The target is a universal stress protein from Chitinophagaceae.

Target sequence: MTNILVPTDFTAYSLMMAEQAMKNGNYEKCNIVLFHAFQPPVSPLDMLGAGHRDPSCELMSEPFRQACKQLKDSHGSRINKIIVRCMTGSTRSVFRNFVEANDIDLIYCPEDYYFKPVHDRSVDPQFLFKKCGVPVLKSGVRKTEPVYEQPFMPSFPMAAQ

Starting minibinder sequence: MEEELRLLREFAKSFGDDEDYMMSAAAELYVFLVKNAPDEETARKLFKKYLERYVEQNKPPVF

Predicted starting complex, target first:
Amino acid sequence: MTNILVPTDFTAYSLMMAEQAMKNGNYEKCNIVLFHAFQPPVSPLDMLGAGHRDPSCELMSEPFRQACKQLKDSHGSRINKIIVRCMTGSTRSVFRNFVEANDIDLIYCPEDYYFKPVHDRSVDPQFLFKKCGVPVLKSGVRKTEPVYEQPFMPSFPMAAQ
Amino acid sequence: MEEELRLLREFAKSFGDDEDYMMSAAAELYVFLVKNAPDEETARKLFKKYLERYVEQNKPPVF
């Protein structure tokens, strides 16, 4: 079982990256770990206190949850599970521990990756990926889209624009 | 108290979170509860409740 870490902005964009990651290699079956890092709150009480809202809970919209389920269901023979894991921490030392604790085998982060800070404490993961102990795949398969029906793309929440 | 801190540390370790930061946050929470609860037993019960809630609320979504 191959564990592939893919950065997520909690939108369809990151699910497109997860699909590309799964298709990029000859993995018989993989787990997708959708990753987001947060700076710890300035006040530690905000982290554990009553009334504090978990950023991942607030960012996990119902449309995003359904899109995760659809991606999993569409590729059930190749995707074992999709896991959304957030890291509270912003240093490479903490990220190396995250990689080990979650049994990450490789990271998929394309060269044209665009970081969207969806939360005040969101951390650009690209710094964390440097020298993290596992390979970072930067490009998709070399077979470019000769037949891709990518135009169906996106039902991502463009309506808000 | 020691049981709750072990739970939080094991949780932070299993996620790969910043353990030192999380333990510092737990200590601040406990001091806050001791200062504001009617007695020590109540503070301990609330502390356990908040840590267990945090662990439960931060379980990763799986699909």
């Amino acid at each position: 079982m191959t564990n592939i870490l893919v950065p997520t902005d909690f939108t369809a964009y990151s699910l497109m990256m997860a699909e590309q990651a799964m298709k990029n290699g000859n993995y018989e079956k993989c787990n997708i770990v959708l990753f987001h890092a947060f700076q710890p709150p300035v006040s530690p009480l905000d982290m554990l206190g009553a009334g504090h809202r978990d950023p991942s809970c607030e960012l996990m919209s119902e449309p995003f949850r359904q899109a995760c389920k659809q991606l999993k269901d569409s590729h059930g023979s190749r995707i074992n599970k999709i896991i959304v894991r957030c890291m509270t921490g912003s240093t490479r030392s903490v990220f190396r521990n995250f990689v080990e604790a979650n049994d990450i085998d490789l990271i998929y982060c394309p060269e044209d990756y665009y970081f969207k800070p969806v939360h005040d404490r969101s951390v650009d993961p690209q710094f964390l990926f440097k020298k993290c102990g596992v390979p970072v795949l930067k490009s998709g398969v070399r077979k470019t889209e000769p037949v891709y029906e990518q135009p169906f793309m996106p039902s991502f929440p463009m309506a808000a624009q | 108290m020691e049981e709750e801190l072990r739970l939080l540390r094991e949780f932070a370790k299993s996620f790969g979170d910043d353990e030192d930061y999380m333990m510092s946050a737990a200590a601040e929470l406990y001091v806050f509860l001791v200062k504001n609860a009617p007695d020590e037993e109540t503070a301990r019960k609330l502390f356990k409740k908040y840590l267990e809630r945090y662990v439960e609320q931060n379980k990763p979504p799986v699909f």

Every structure and outcome here is a computational prediction, and none comes from an experiment.

The first variant puts lysine in place of the binder's Ser14 and valine in place of its Pro61. Ser14, in helix 1, grazes the target's Ala101 and Asn102. Pro61, in the C-terminal strand, rests on the target's Met60 and Val84 and pairs with the Val84 backbone. In the prediction, this looks like a better binder than the starting design, and it becomes the current lead. Lys14 only brushes Ala101, while Val61 keeps the Met60 contact and the pairing. Valine suits a strand better than proline, which may help, though either substitution could be responsible.

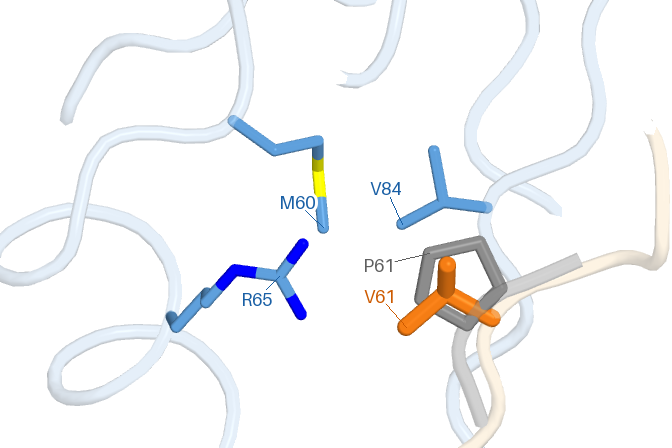
Valine in place of Pro61 near the target's Met60, Arg65 and Val84, with the old side chain gray, the new one orange and target residues blue. Here and below, any dashes link polar atoms that lie close in one sampled model; the text goes by what most predictions agree on, which may be fewer bonds.

Next comes isoleucine in place of Phe15, a helix 1 residue lying against the target's Arg85. The variant is predicted to outperform the current lead by a wide margin and replaces it. Ile15 keeps that contact and adds a backbone hydrogen bond to the target's Asn102, while the binder's Asp17 and Met22 gain packing on the target's Thr88 and Leu48. The smaller side chain probably lets this region settle closer.

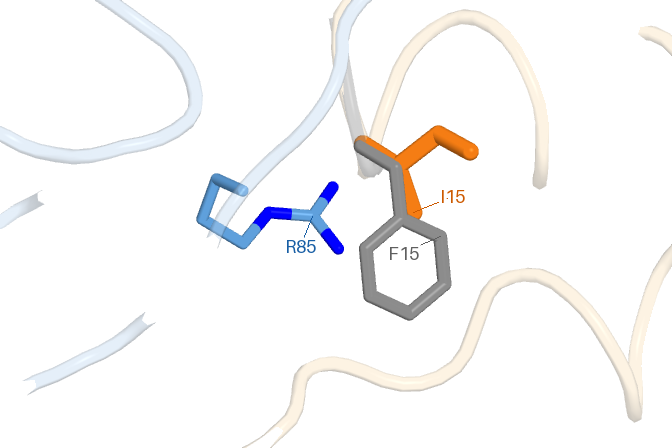
Isoleucine in place of Phe15, beside the target's Arg85.

Glutamate in place of Asp17 is paired with histidine in place of Gln57. Asp17, in a loop, packs on the target's Thr88 and hydrogen-bonds to its backbone; Gln57, in helix 3, bonds to the target's His52. The computed result is a large loss in affinity. Glu17 keeps both interactions, but the binder's Asp18 loses its backbone bond to Thr88, and His57 merely skims the target's Asp54. The longer acid may displace the loop.

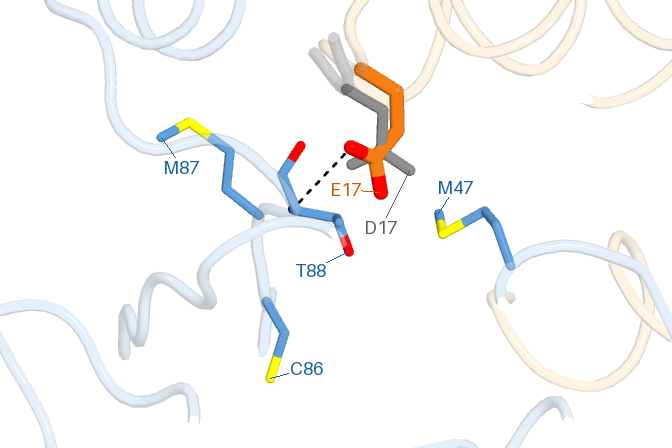
Glutamate in place of Asp17, near the target's Met47, Cys86, Met87 and Thr88.

Another variant has valine in place of Ala26, which grazes the target's Leu48 from helix 2, and proline in place of Val61, which touches the target's Met60 and pairs with Val84. The binder's modelled hold is much weaker. Val26 packs on Leu48 and Pro61 adds packing on Val84, yet the binder's Ile15 and Asp17 lose their hydrogen bonds to the target. Closer contact locally may come at a cost elsewhere.

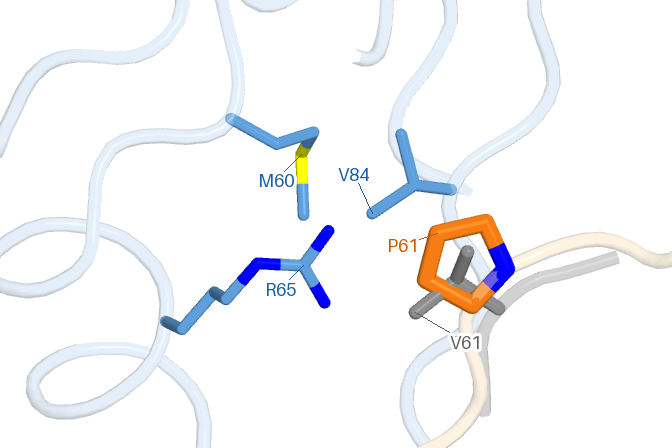
Proline in place of Val61, near the target's Met60, Arg65 and Val84.

Helix 2 now takes tryptophan in place of Tyr21 and serine in place of Ala25. Tyr21 packs on the target's Pro40, Pro41 and Met47 and hydrogen-bonds to the Pro41 backbone, while Ala25 sits against the target's Pro44 and Leu48. This looks like a far worse binder in the model. Trp21 keeps the bond but trades Met47 for the target's Thr88, and Ser25 touches only Met47. The binder's Met22 and Leu51 also leave Leu48, suggesting that this hydrophobic patch no longer fits.

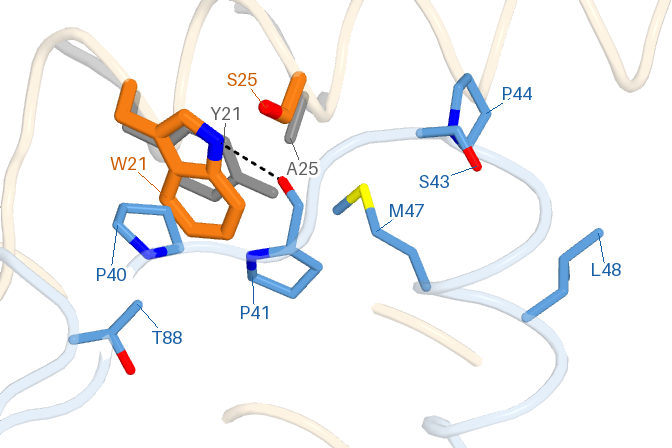
Tryptophan in place of Tyr21 and serine in place of Ala25, near the target's Pro40, Pro41, Pro44, Met47 and Leu48.

Glutamate in place of Lys14, which brushes the target's Ala101, comes with asparagine in place of Asp17, which is bonded to the target's Thr88. The pair is predicted to underperform the current lead badly. Both new residues keep the old contacts, but the binder's Ile15, Asp18 and Arg53 lose hydrogen bonds to the target. Either change of charge could be the cause.

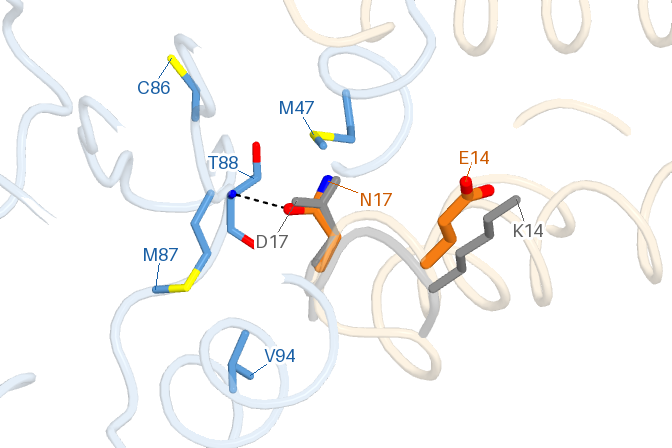
Asparagine in place of Asp17 and glutamate in place of Lys14, with the target's Met87, Thr88 and Val94.

Glutamate in place of Lys14, beside the target's Ala101, is tried again with lysine in place of Glu28, a helix 2 residue resting on the target's Pro44. Predicted affinity falls sharply. Both positions keep their contacts, and only the bond from the binder's Gln57 to the target's His52 disappears, so the contacts explain little. Glu14 is common to both variants but is never tested alone.

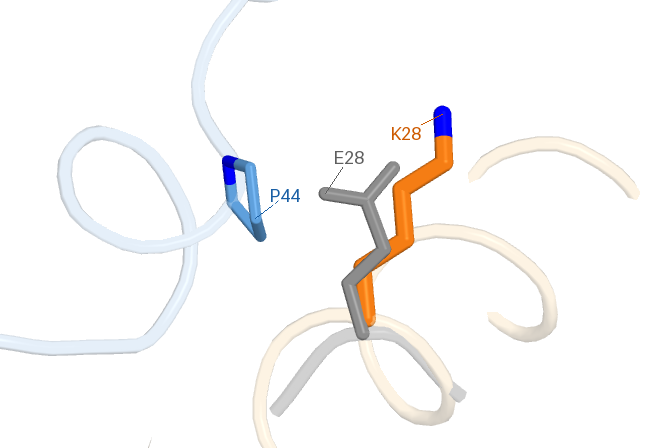
Lysine in place of Glu28, beside the target's Pro44.

The following variant has only valine in place of Ala25, the residue against the target's Pro44 and Leu48. Its computed hold on the target is much weaker. Like serine, valine touches the target's Met47 instead, and the binder's Met22 loses both Met47 and Leu48. Since a polar and a nonpolar replacement shift alike, the site probably has room for little more than a methyl group.

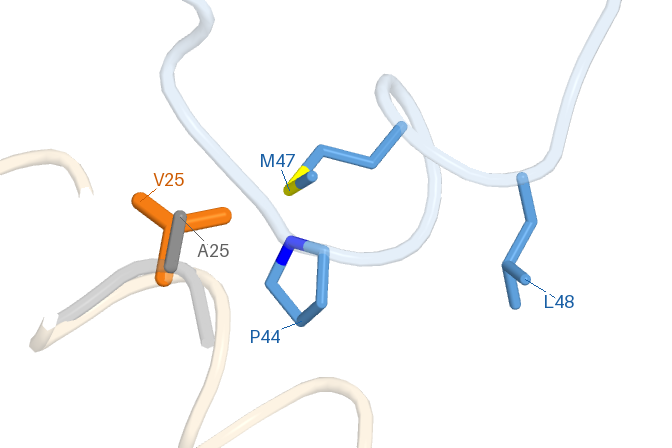
Valine in place of Ala25, among the target's Pro44, Met47 and Leu48.

Arginine in place of Ala25, at that same site, is combined with tryptophan in place of Tyr50, which lies on the target's Ala50 from helix 3. The model makes this look like a far worse binder. Both new side chains meet the target's Met47, while the binder's Tyr21 and Met22 lose it. Crowding at position 25 again seems likely, though the tryptophan may contribute.

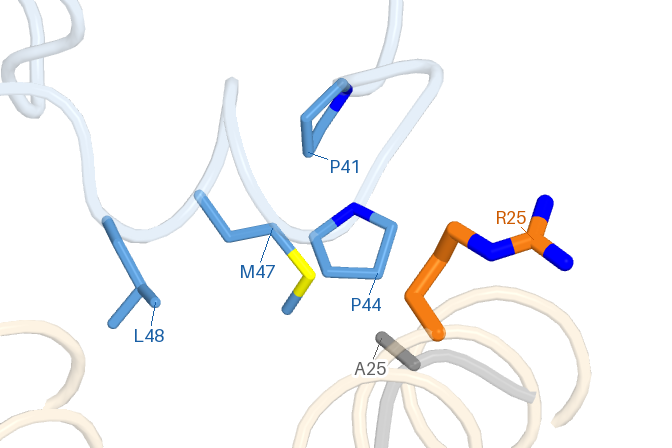
Arginine in place of Ala25, near the target's Pro41, Pro44, Met47 and Leu48.

Phenylalanine in place of Tyr21 removes the hydroxyl from the ring that covers the target's Pro40, Pro41 and Met47. The variant is predicted to fall far short of the current lead. Phe21 keeps that packing and adds the target's Pro44, but cannot hydrogen-bond to the Pro41 backbone. Contacts made by the binder's Ile15, Phe32 and Tyr54 also go. Tyrosine probably positions the helix through both its shape and its hydroxyl.

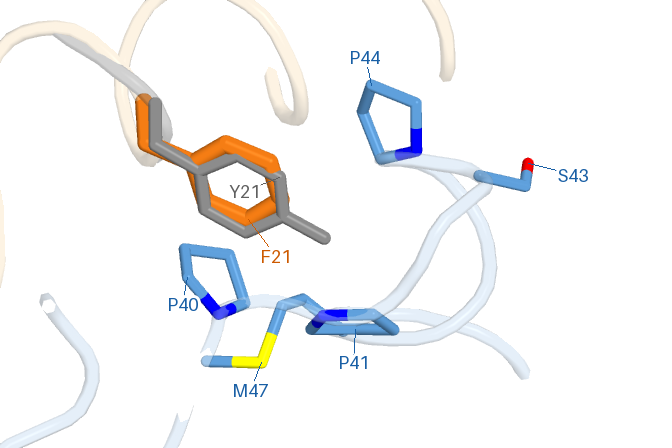
Phenylalanine in place of Tyr21, near the target's Pro40, Pro41, Pro44 and Met47.

Isoleucine in place of Lys13, which grazes the target's Ala101 from helix 1, accompanies histidine in place of Tyr50, which rests on the target's Ala50. The calculation gives a loss in affinity. Ile13 remains peripheral, while His50 packs on the target's Gly49 and Ala50 and bonds to its Leu48 backbone. The binder's Gln57 loses its bond to the target's His52, but the contacts offer no clear explanation.

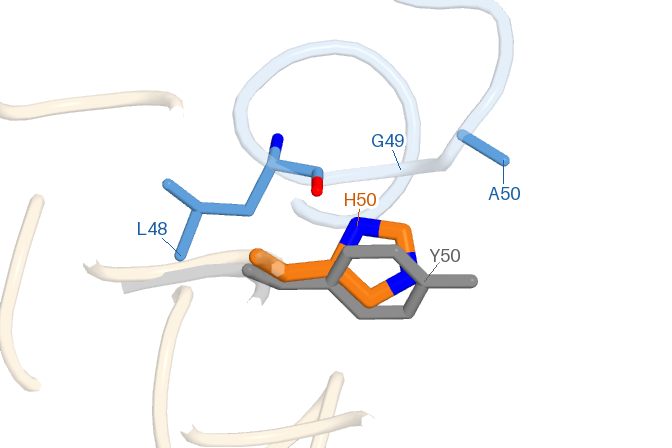
Histidine in place of Tyr50, beside the target's Leu48, Gly49 and Ala50.

Next is glutamine in place of Asp18, a loop residue that packs on the target's Val94 and shares a backbone hydrogen bond with its Thr88. The predicted hold is much weaker, and the model cannot place the binder reliably. With no new contacts to read, we can only infer that aspartate's short length or its charge supports this loop.

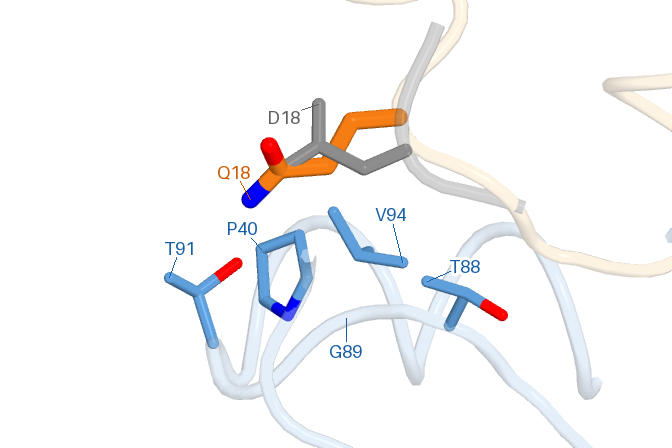
Glutamine in place of Asp18, near the target's Thr88, Gly89 and Val94.

Histidine in place of Lys14, by the target's Ala101, comes with alanine in place of Gly16, a loop residue lightly touching the target's Met87, Val94, Phe98 and Ala101. This looks like a far worse binder by prediction, and its position on the target is uncertain. Glycine may allow a turn or a close approach that alanine hinders, although the histidine's effect cannot be separated.

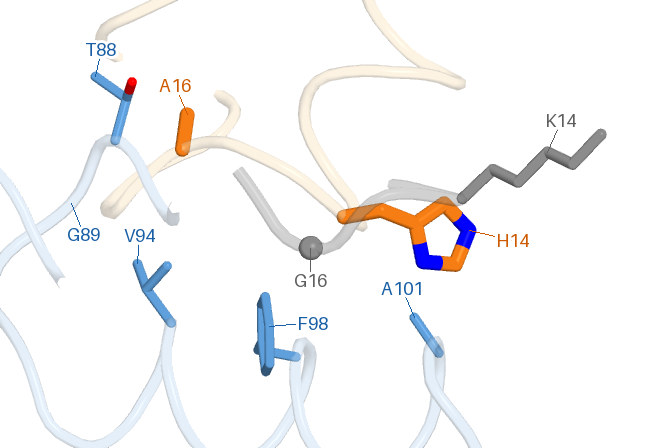
Alanine in place of Gly16 and histidine in place of Lys14, laid onto the earlier design's pose near the target's Val94, Phe98 and Ala101.

At the binder's C-terminus, serine goes in place of Phe63, which packs among the target's Met60, Arg65, Cys68, Lys69 and Ile82 and pairs with the Ile82 backbone. The variant is predicted to underperform the current lead heavily, and no dependable binding arrangement emerges. Serine cannot fill the ring's space, so the strand probably loses its anchor.

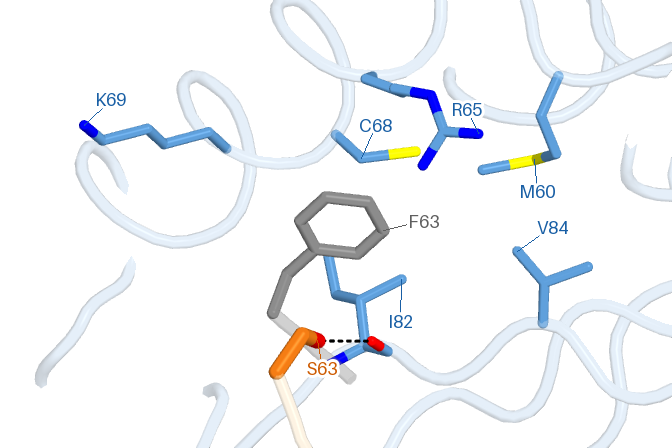
Serine in place of Phe63, among the target's Met60, Arg65, Cys68, Lys69 and Ile82.

Valine in place of Gly16, near the target's Phe98, is joined by glutamine in place of Asn58, a helix 3 residue whose backbone bonds to the target's Arg85. Computed affinity drops steeply. Gln58 keeps that bond and Val16 packs on Phe98, but the binder's Ile15 loses its bond to the target's Asn102. As with alanine, a side chain at position 16 may strain the loop, though neither is tested alone.

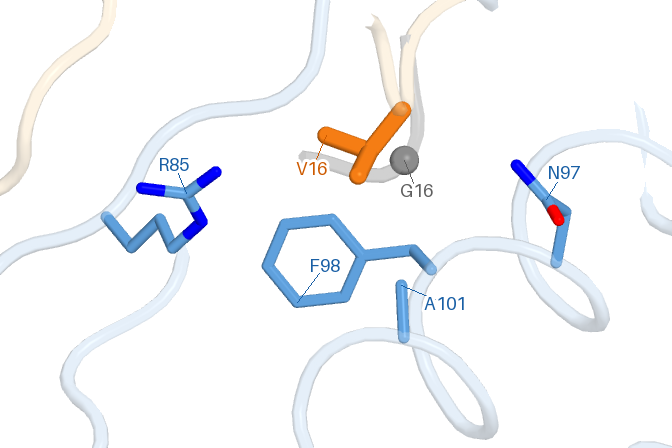
Valine in place of Gly16, near the target's Arg85, Asn97, Phe98 and Ala101.

Valine in place of Ala12, a helix 1 residue with no steady target contact, is paired with asparagine in place of Gln57, which bonds to the target's His52. The modelled hold is stronger, and this variant becomes the current lead. Val12 still makes no steady contact, Asn57 packs on the target's Asp54, and the binder's Tyr21 gains the target's Pro44. The His52 bond appears dispensable, but the gain cannot be assigned to either substitution.

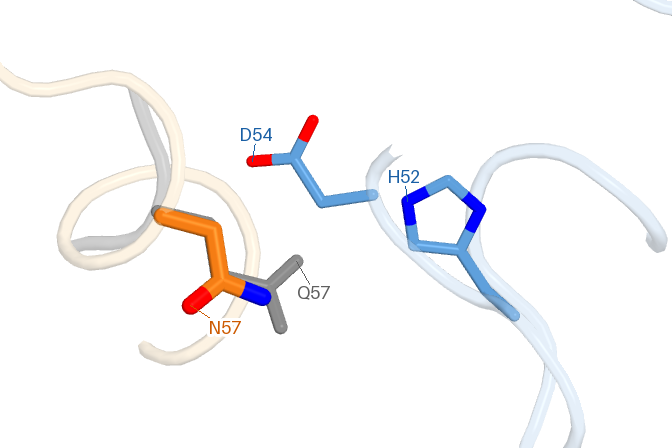
Asparagine in place of Gln57, near the target's His52 and Asp54.

Glutamine in place of Asp17, on the target's Thr88, comes with methionine in place of Tyr50, on the target's Ala50. In the prediction, this looks like a far worse binder than the current lead. Met50 covers the target's Gly49 and Ala50, and Gln17 bonds to the backbone of its Cys86 and Thr88, but the binder's Ile15 and Asp18 lose their backbone bonds. Every variant replacing Asp17 loses that Asp18 bond, suggesting that aspartate helps shape the loop.

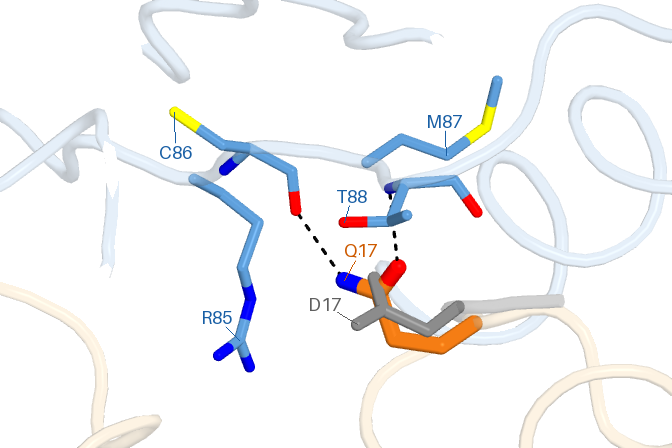
Glutamine in place of Asp17, near the target's Arg85, Cys86, Met87 and Thr88.

The best design overall carries Val12, Lys14, Ile15, Asn57 and Val61. It is predicted to bind far better than the starting design, with a confidently modelled interface.

Final sequence: MEEELRLLREFVKKIGDDEDYMMSAAAELYVFLVKNAPDEETARKLFKKYLERYVENNKPVVF

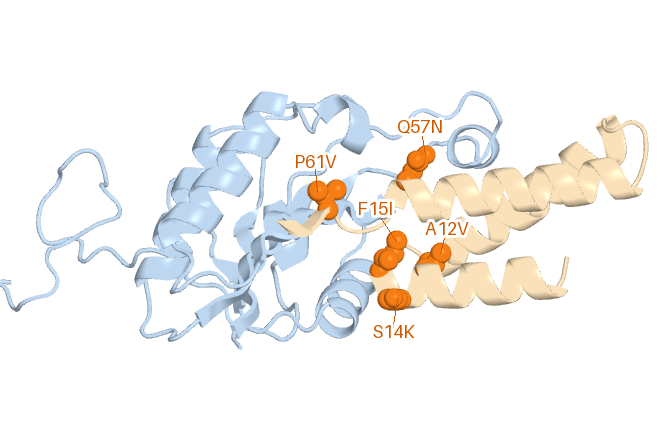
The final complex, with the target pale blue, the binder pale orange and side chains that differ from the start as orange spheres.

The predictions favor a binder that engages three regions of this target. Along the target's Arg85, Thr88, Val94 and Asn102, they favor backbone hydrogen bonds from a compact binder segment: isoleucine rather than phenylalanine at 15, aspartate at 18, and probably glycine at 16 and aspartate at 17. Over the target's hydrophobic stretch from Pro40 to Leu48, they favor the binder's Tyr21 with its hydroxyl and a small Ala25, surrounded by Met22, Leu29, Phe32, Leu51 and Tyr54. Beside the target's Ile82 and Val84, they favor a paired binder strand ending in the large aromatic Phe63, probably with valine at 61.

On the binder, the predictions argue against enlarging position 25, removing the hydroxyl at 21, shrinking 63 or altering the loop from 16 to 18. More tentatively, they disfavor glutamate at 14 and replacements for Tyr50. A new contact seems to be worth little when it disturbs the backbone bonds and close packing already in place.